Engineer: The target is the flagellar protein FliT from an unclassified Bdellovibrionales bacterium: MFDRASYLIMRHLEFLNLLCEVSRLIIKYATKQDVDRVSLESANRDKIINILIGFHDQINQLFKNSAKENLKSLGLDEILKTWAFESEQKIAYIQELDVKILELLNQEKQKTKEDIQNVFLNRQKFGGYNLHNVK

The starting design is an 85-residue minibinder: MKNQLQRFEKSYLRILRQNAVILFILFVVDFVRFALDDIDDGDDHDDENEEEGYEFAKKMEKFLDSVFQILFFFLSDYDDDDDDE

Here is the predicted structure of the unmutated complex.
Amino acid sequence: MFDRASYLIMRHLEFLNLLCEVSRLIIKYATKQDVDRVSLESANRDKIINILIGFHDQINQLFKNSAKENLKSLGLDEILKTWAFESEQKIAYIQELDVKILELLNQEKQKTKEDIQNVFLNRQKFGGYNLHNVK
Amino acid sequence: MKNQLQRFEKSYLRILRQNAVILFILFVVDFVRFALDDIDDGDDHDDENEEEGYEFAKKMEKFLDSVFQILFFFLSDYDDDDDDE
Repeated sequence: MFDRASYLIMRHLEFLNLLCEVSRLIIKYATKQDVDRVSLESANRDKIINILIGFHDQINQLFKNSAKENLKSLGLDEILKTWAFESEQKIAYIQELDVKILELLNQEKQKTKEDIQNVFLNRQKFGGYNLHNVK
Repeated sequence: MKNQLQRFEKSYLRILRQNAVILFILFVVDFVRFALDDIDDGDDHDDENEEEGYEFAKKMEKFLDSVFQILFFFLSDYDDDDDDE
């Protein structure tokens, strides 16, 4: 019981760390406007999140199989408190990174919209449709 | 430009969905922490400990079932069987 709980919590925290790392990579590639790498790493985030849910389910089954008194007597309450504290800190950090990721992606959308508008306005200023400048 | 705009939009929506799922994971962690704090406050060894353990497990089961239902709904786009990218 104690060894399995420790393993599940360690693995859950390791995948939270990996989620942090992938999120930092998304920021890096969004800053470089590398949409292909952003798409790849965001798909990797999906895979990591699914793994986290799997560990969460296994941790949930430990709760279902344990009475309140067994949690204290086995020291599981201390391990779970450590897990909760570490997970809350890592998730809070990921939420901060996600604000930045969404901001970067929205900025790139707005820049692309402005570039399209500038091309259209330049056609109007030159008094004609200029197909050669579209490419 | 339009293709790049659509690809950034797709990534934006994916990150937004993932953010929601990560937030629900946090809710589960917070619920466990709250339940563990309840155990610490109940430091008396009265005869009701077995009933409190049953109610704790029942609350945890109900909460986690609800969270997993919500997470499964948000993860519907995660299915690798849909590979028409």

Where does it sit?

Analyst: Its first helix runs from target I116 and K109, past hydrophobic L102 and L105 and polar S42, R45 and D46, to H56 and W83. Its second helix covers target I53, N60 and K64. Every verdict on binding comes from a predicted score for the interface, and the structures too are computed, not measured.

Engineer: What happens with the binder mutations F8L, Q18N, V29L and F56I?

Analyst: This candidate scores below the starting design, which remains the baseline. Binder L29 reaches further, to target H56 and E88, but the shorter N18 loses the hydrogen bond to the target's S42 backbone. Binder L8 gives up target Q33 and L105, and I56 leaves target L71. The cost cannot be assigned to one mutation.

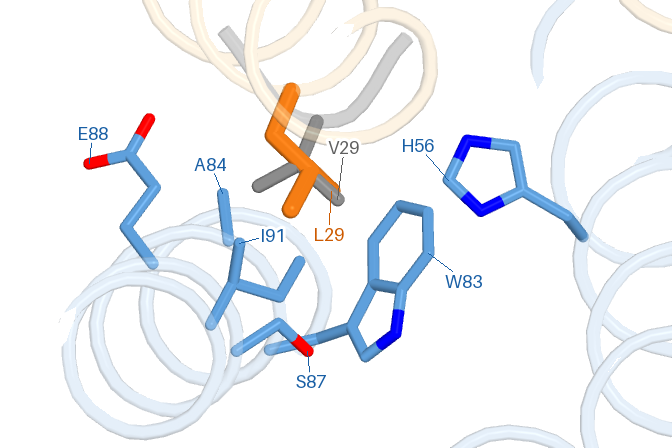
V29L near target H56, W83 and E88, with the old side chain gray, the new one orange and target residues blue. The close-ups each come from a single predicted structure, whose polar contacts are dashed; a bond that most other predictions lack is treated as absent in the text.

Engineer: And F8I alone?

Analyst: It is predicted to strengthen binding and becomes the baseline. Near the start of the first helix, isoleucine keeps target V35, E108 and K109 while releasing Q33 and L105. A compact side chain may fit more easily than the ring, though the contacts don't explain the gain.

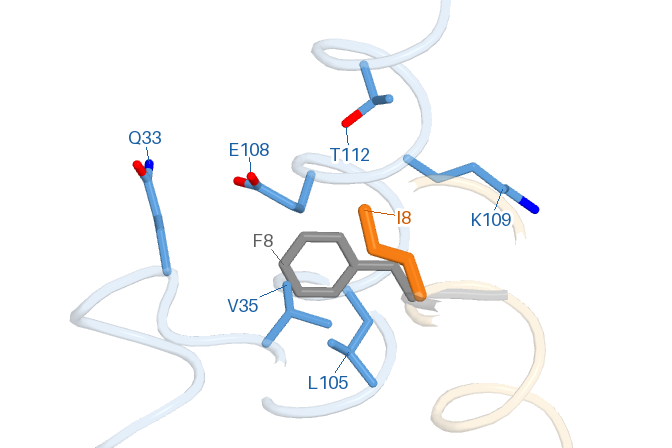
F8I beside target V35, L105, E108 and K109.

Engineer: What about I15L, Q18K, I25K and Y78H?

Analyst: They score far below the baseline, and the candidate cannot be placed reliably. In the baseline, binder I15 rests against target I101 and L102, Q18 hydrogen-bonds to target S42, R45 and D46, and I25 meets target L52 and H56. The lysines plausibly disrupt both a polar network and a packed surface.

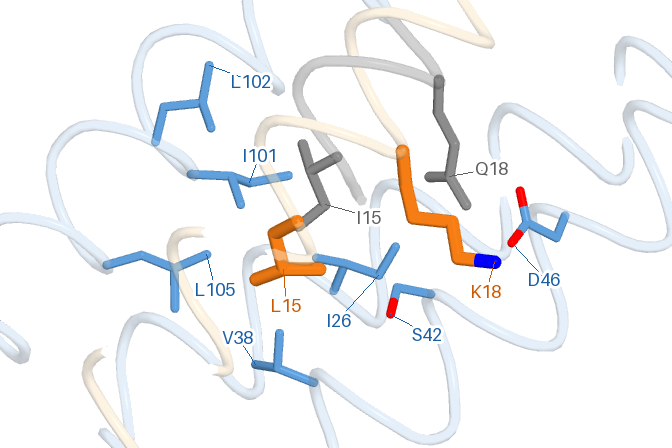
I15L and Q18K laid onto the earlier pose, near target S42, D46, I101 and L102.

Engineer: How do Y12P, L26V and L71R fare?

Analyst: Predicted binding weakens sharply, leaving no dependable model of the complex. Before the change, binder Y12 covers target L102 and L105, L26 meets target E88 and I91, and binder L71 touches target I53. Proline may break the first helix, and arginine brings charge to a hydrophobic contact, but neither is tested alone.

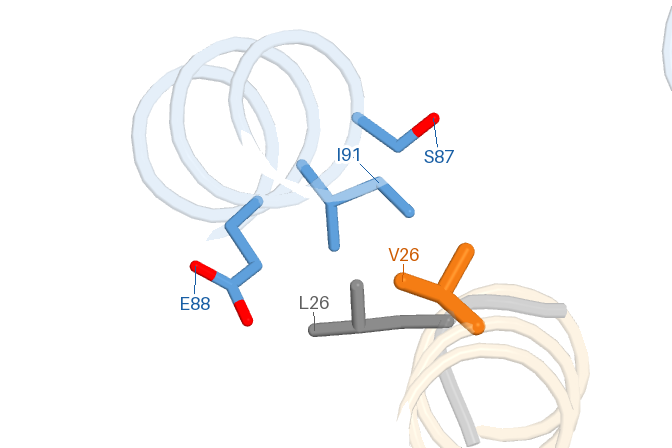
L26V laid onto the earlier pose, beside target S87, E88 and I91.

Engineer: What do I8A, I22L and L36V do?

Analyst: They score about level with the baseline, which stays. Binder A8 retains only target V35, L22 trades target I91 for I94, and V36 holds target D77 and L80 while adding K81. These positions seem to tolerate other aliphatic side chains, although gains and losses could cancel.

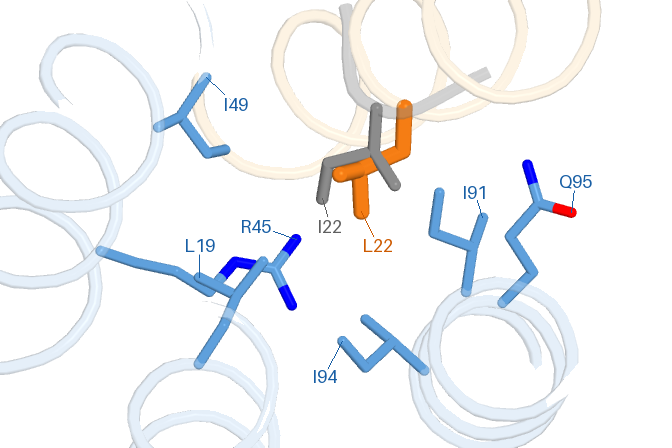
I22L among target L19, I49, I91 and I94.

Engineer: And I25M, V32I and D40T?

Analyst: This candidate scores above the baseline and replaces it. Binder M25 keeps target L52 and H56, and I32 keeps target F63 and W83. At binder position 40, threonine gives up a salt bridge to target K72, but hydrogen-bonds to K81 and removes a negative charge near D77. Snugger packing or less repulsion could account for the gain.

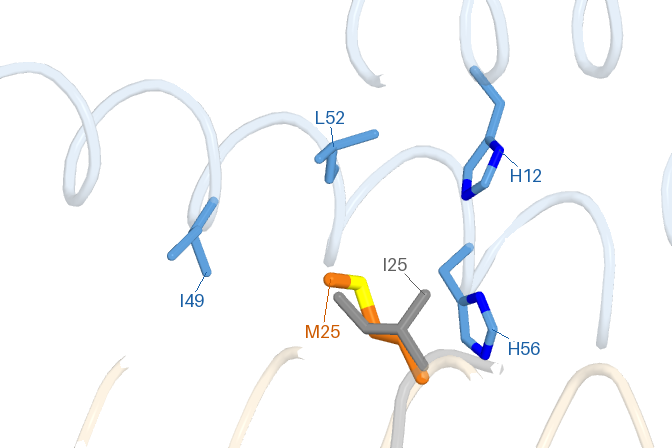
I25M beside target I49, L52 and H56.

Engineer: What comes of R17M, L26Q, I32E and D43G?

Analyst: They are predicted to weaken binding greatly, and no trustworthy pose emerges. R17M removes the charge that pairs with target D46, L26Q puts an amide by target I91, and I32E puts a carboxylate where target F63 and W83 pack. Burying such polar groups is probably costly. Binder D43 has no stable contact to lose in this baseline.

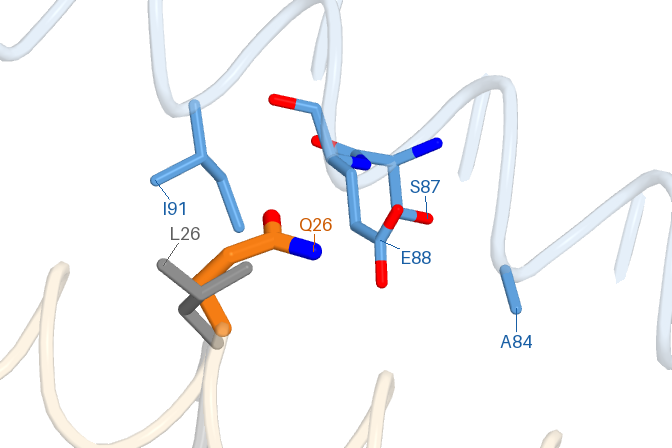
L26Q laid onto the earlier pose, near target A84, E88 and I91.

Engineer: How about R17Y, L36R, E61D and D84E?

Analyst: Predicted binding is essentially unchanged, so none is kept. Binder Y17 loses the salt bridge to target D46, and D61 loses target N60 and K64. Binder R36 keeps target L80 and finds L71, but leaves F63, D77 and K81. The binder's position 84 stays free. The lost contacts appear dispensable.

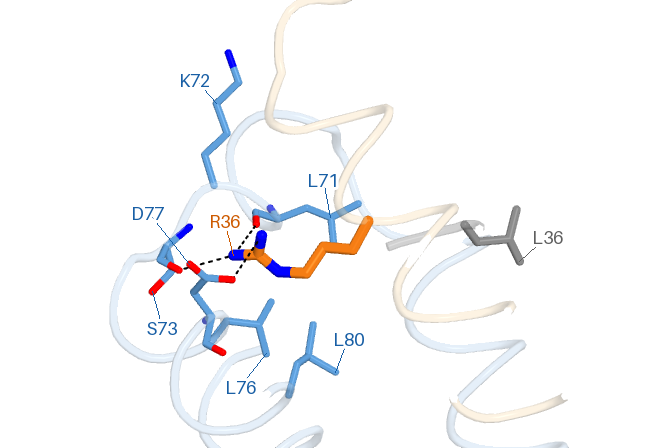
L36R near target L71, D77 and L80, with the old binder laid onto the new pose.

Engineer: And V29I, L36A and D84V?

Analyst: The candidate ties with the baseline, roughly, and is set aside. Binder I29 stays on target W83 and A84, while V84 has no lasting partner. Alanine at binder position 36 only grazes target L71 and L80, again suggesting that leucine's broader packing there is optional.

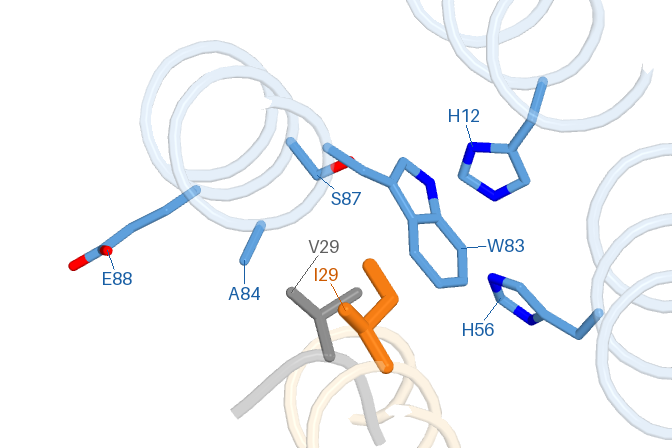
V29I near target H12, H56, W83 and A84.

Engineer: What does V29I do by itself?

Analyst: It scores about the same, so valine stays. The extra methyl group shifts the packing from target S87 to H56 while W83 and A84 remain, apparently an even trade.

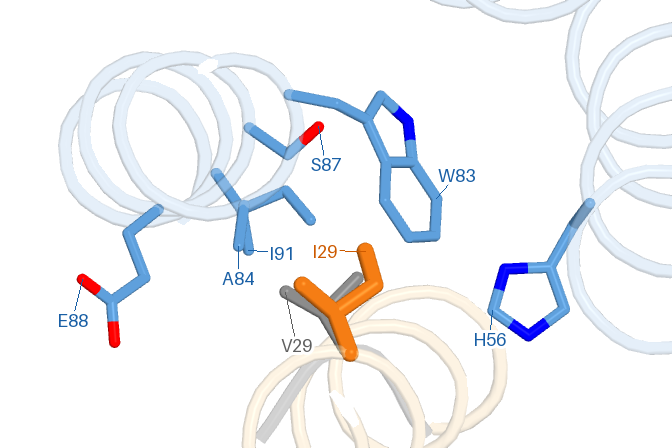
V29I among target H56, W83, A84 and S87.

Engineer: And V28D?

Analyst: Predicted binding holds steady, as does the baseline. Aspartate preserves valine's contact with target H56 and adds a hydrogen bond to it. Meanwhile binder E61 loses its bond to target N60, which may offset the benefit.

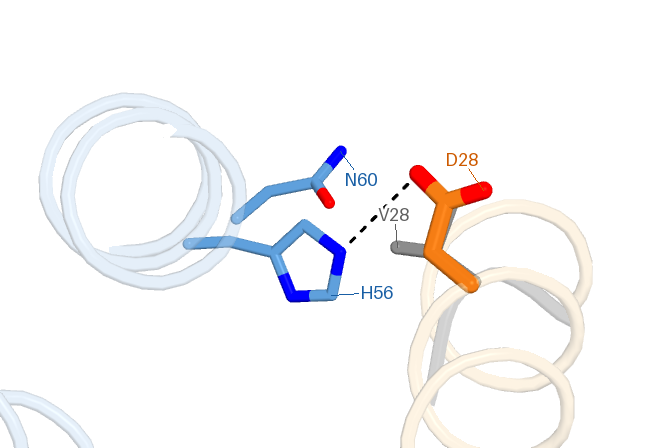
V28D beside target H56 and N60.

Engineer: What about A35V?

Analyst: It scores neither above nor below the baseline and is not retained. Both side chains lean on target F63, so the added bulk seems to offer little.

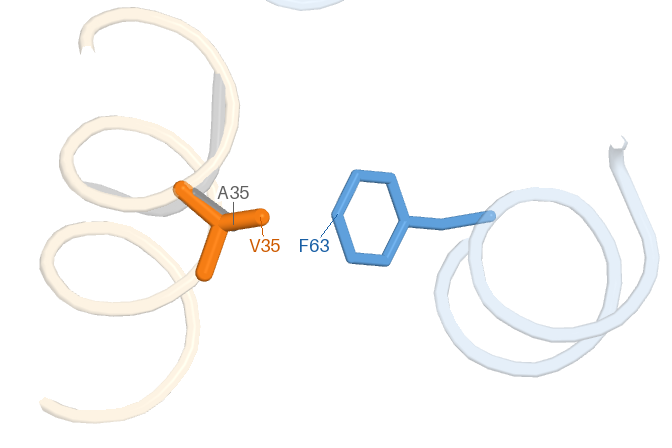
A35V beside target F63.

Engineer: How do S11I, V28D, V29I and R33H fare together?

Analyst: They are predicted to strengthen binding, and all enter the baseline. Where serine only brushes the surface, binder I11 settles against target V38, S39 and L105. Binder H33 exchanges a salt bridge with target E88 for a hydrogen bond and gains F85. Binder D28 bonds to target H56, and I29 adds target H56 and E88. Since V28D and V29I are each neutral alone, the gain probably comes from S11I, R33H or the combination.

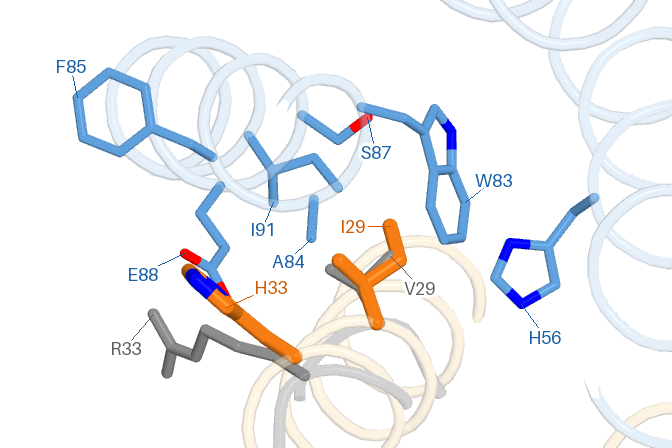
V29I and R33H near target H56, W83, F85 and E88.

Engineer: What follows from R14N, M25P, K58E and E85L?

Analyst: The candidate scores far below the baseline, and its pose shifts. Binder N14 still hydrogen-bonds to target S42 and D46 but lacks arginine's salt bridge and its reach to the S39 backbone. Binder P25 abandons target L52 and I53, and E58 loses target F63 and K64. A mid-helix proline may distort the helix, which would fit binder D28 and I29 also losing contacts with target H56.

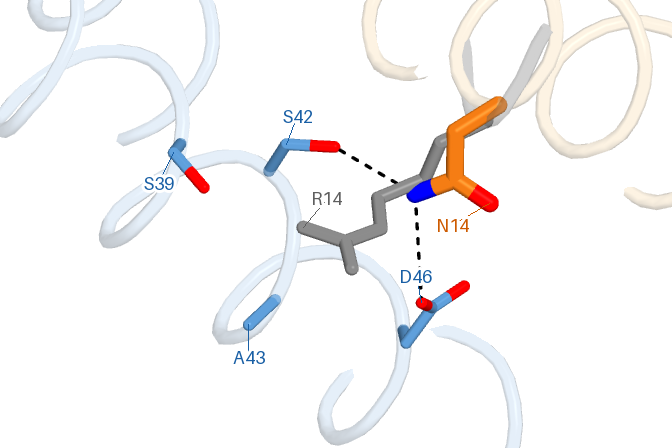
R14N beside target S39, S42, A43 and D46.

Engineer: And D80E?

Analyst: It leaves predicted binding about where it is and is not adopted. This residue lies in the binder's acidic tail, where neither side chain steadily engages the target.

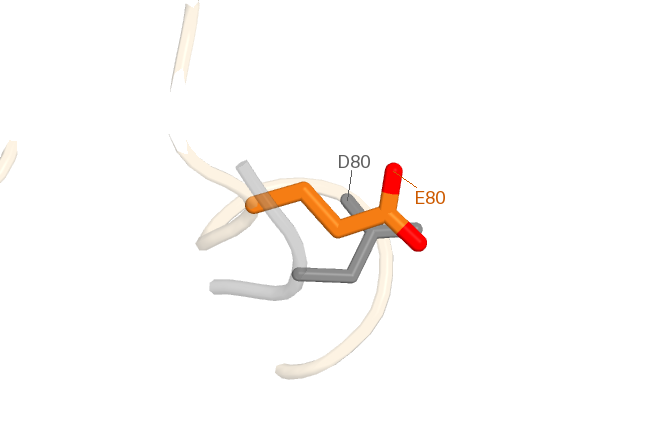
D80E, with the old binder laid onto the new pose and no target residue close enough to draw.

Engineer: What about Q18L, N19Y, T40I and F68L?

Analyst: Together they are predicted to weaken binding severely. Binder L18 cannot make glutamine's hydrogen bonds to target S42, R45 and D46. Binder Y19 merely rests on target Q95 and D98, where asparagine bonds to them. Binder I40 loses the bond to target K81, and L68 leaves target I53. Packing seems a poor substitute for these polar contacts, though the individual costs are unknown.

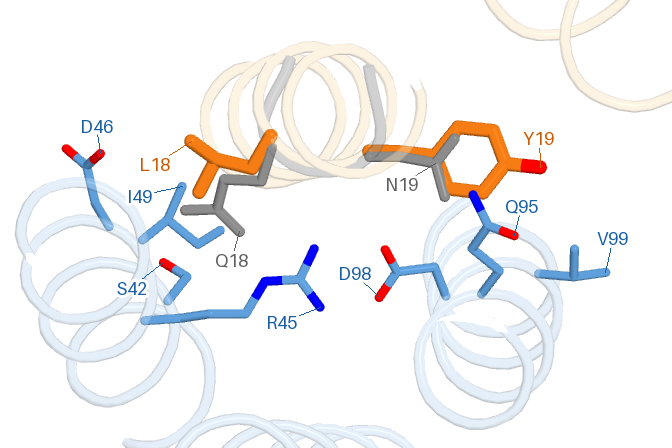
Q18L and N19Y near target S42, R45, D46, Q95 and D98.

Engineer: How do Y12L, Y78K and D80E compare?

Analyst: They score on a par with the baseline, which stands. Binder L12 covers target L102 and L105 as tyrosine does, so the ring appears unnecessary. Binder position 78 has no stable partner either way, and E80 only skims target Q110.

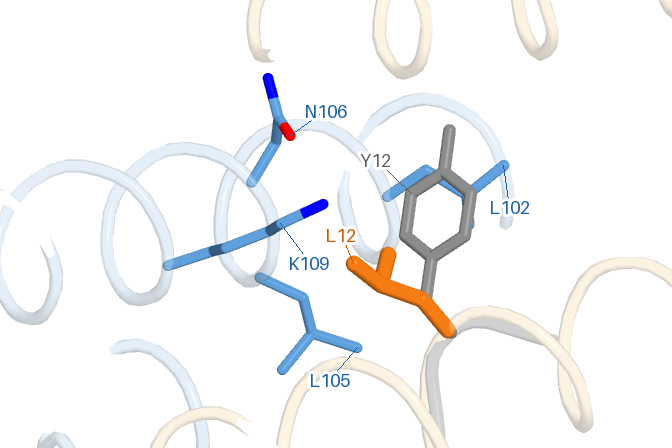
Y12L beside target L102, L105 and K109.

Engineer: And L5H, I8W and M25N?

Analyst: That candidate scores below the baseline. Binder H5 gains hydrogen bonds to target K109 and T112 but loses K113, and W8 spreads onto target Q33, V38 and L105. Binder N25, however, loses target L52 and I53, and nearby binder V21 loses target I49 and I53. Lost central packing may outweigh the additions, or a large ring may suit position 8 poorly.

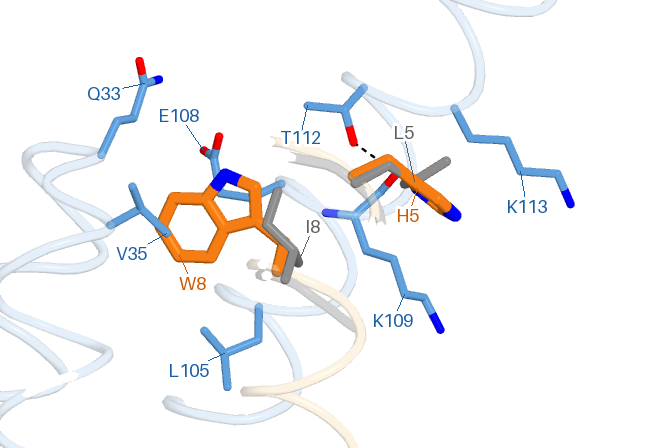
I8W and L5H near target V35, L105, K109 and T112.

Engineer: Which design is best overall?

Analyst: The one carrying F8I, S11I, I25M, V28D, V29I, V32I, R33H and D40T. It scores far above the start, and its interface is predicted with confidence.

Its sequence is: MKNQLQRIEKIYLRILRQNAVILFMLFDIDFIHFALDDITDGDDHDDENEEEGYEFAKKMEKFLDSVFQILFFFLSDYDDDDDDE

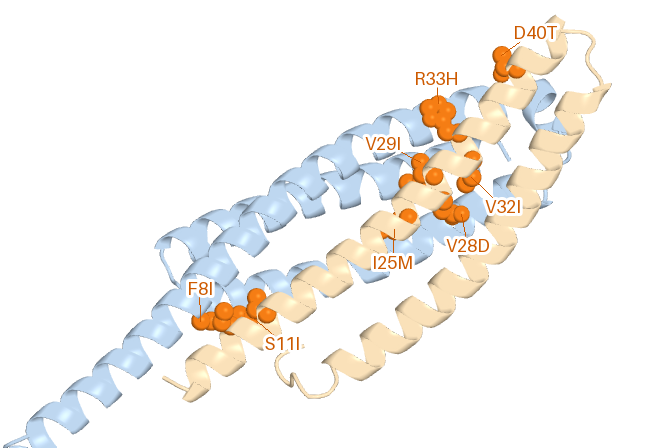
The final complex, with the target pale blue, the binder pale orange and side chains that differ from the start as orange spheres.

Engineer: So what does this target want from a binder?

Analyst: The predictions favor a long, unbroken helix with hydrophobic stretches around a polar cluster. Near its start, they favor isoleucine over phenylalanine at binder position 8, the only gain traced to a single mutation, and hydrophobic side chains at 11, 12 and 15 against target V38, I101, L102 and L105.

In the cluster, they favor binder R14 and Q18 bonding around target S42 and D46, and binder N19 bonding to target Q95 and D98. Further along, binder positions 22, 25, 26, 29 and 32 suit nonpolar side chains against target I49, L52, I91, W83 and F63. The best design adds hydrogen bonds from binder D28, H33 and T40 to target H56, E88 and K81, respectively. Binder positions 17, 35 and 36 and the tail appear tolerant.

The predictions disfavor proline in the first helix, charged or polar groups at binder positions 25, 26 and 32, and replacement of the polar cluster. Those warnings are inferred from candidates with several mutations. Added contacts alone do not reliably improve predicted binding.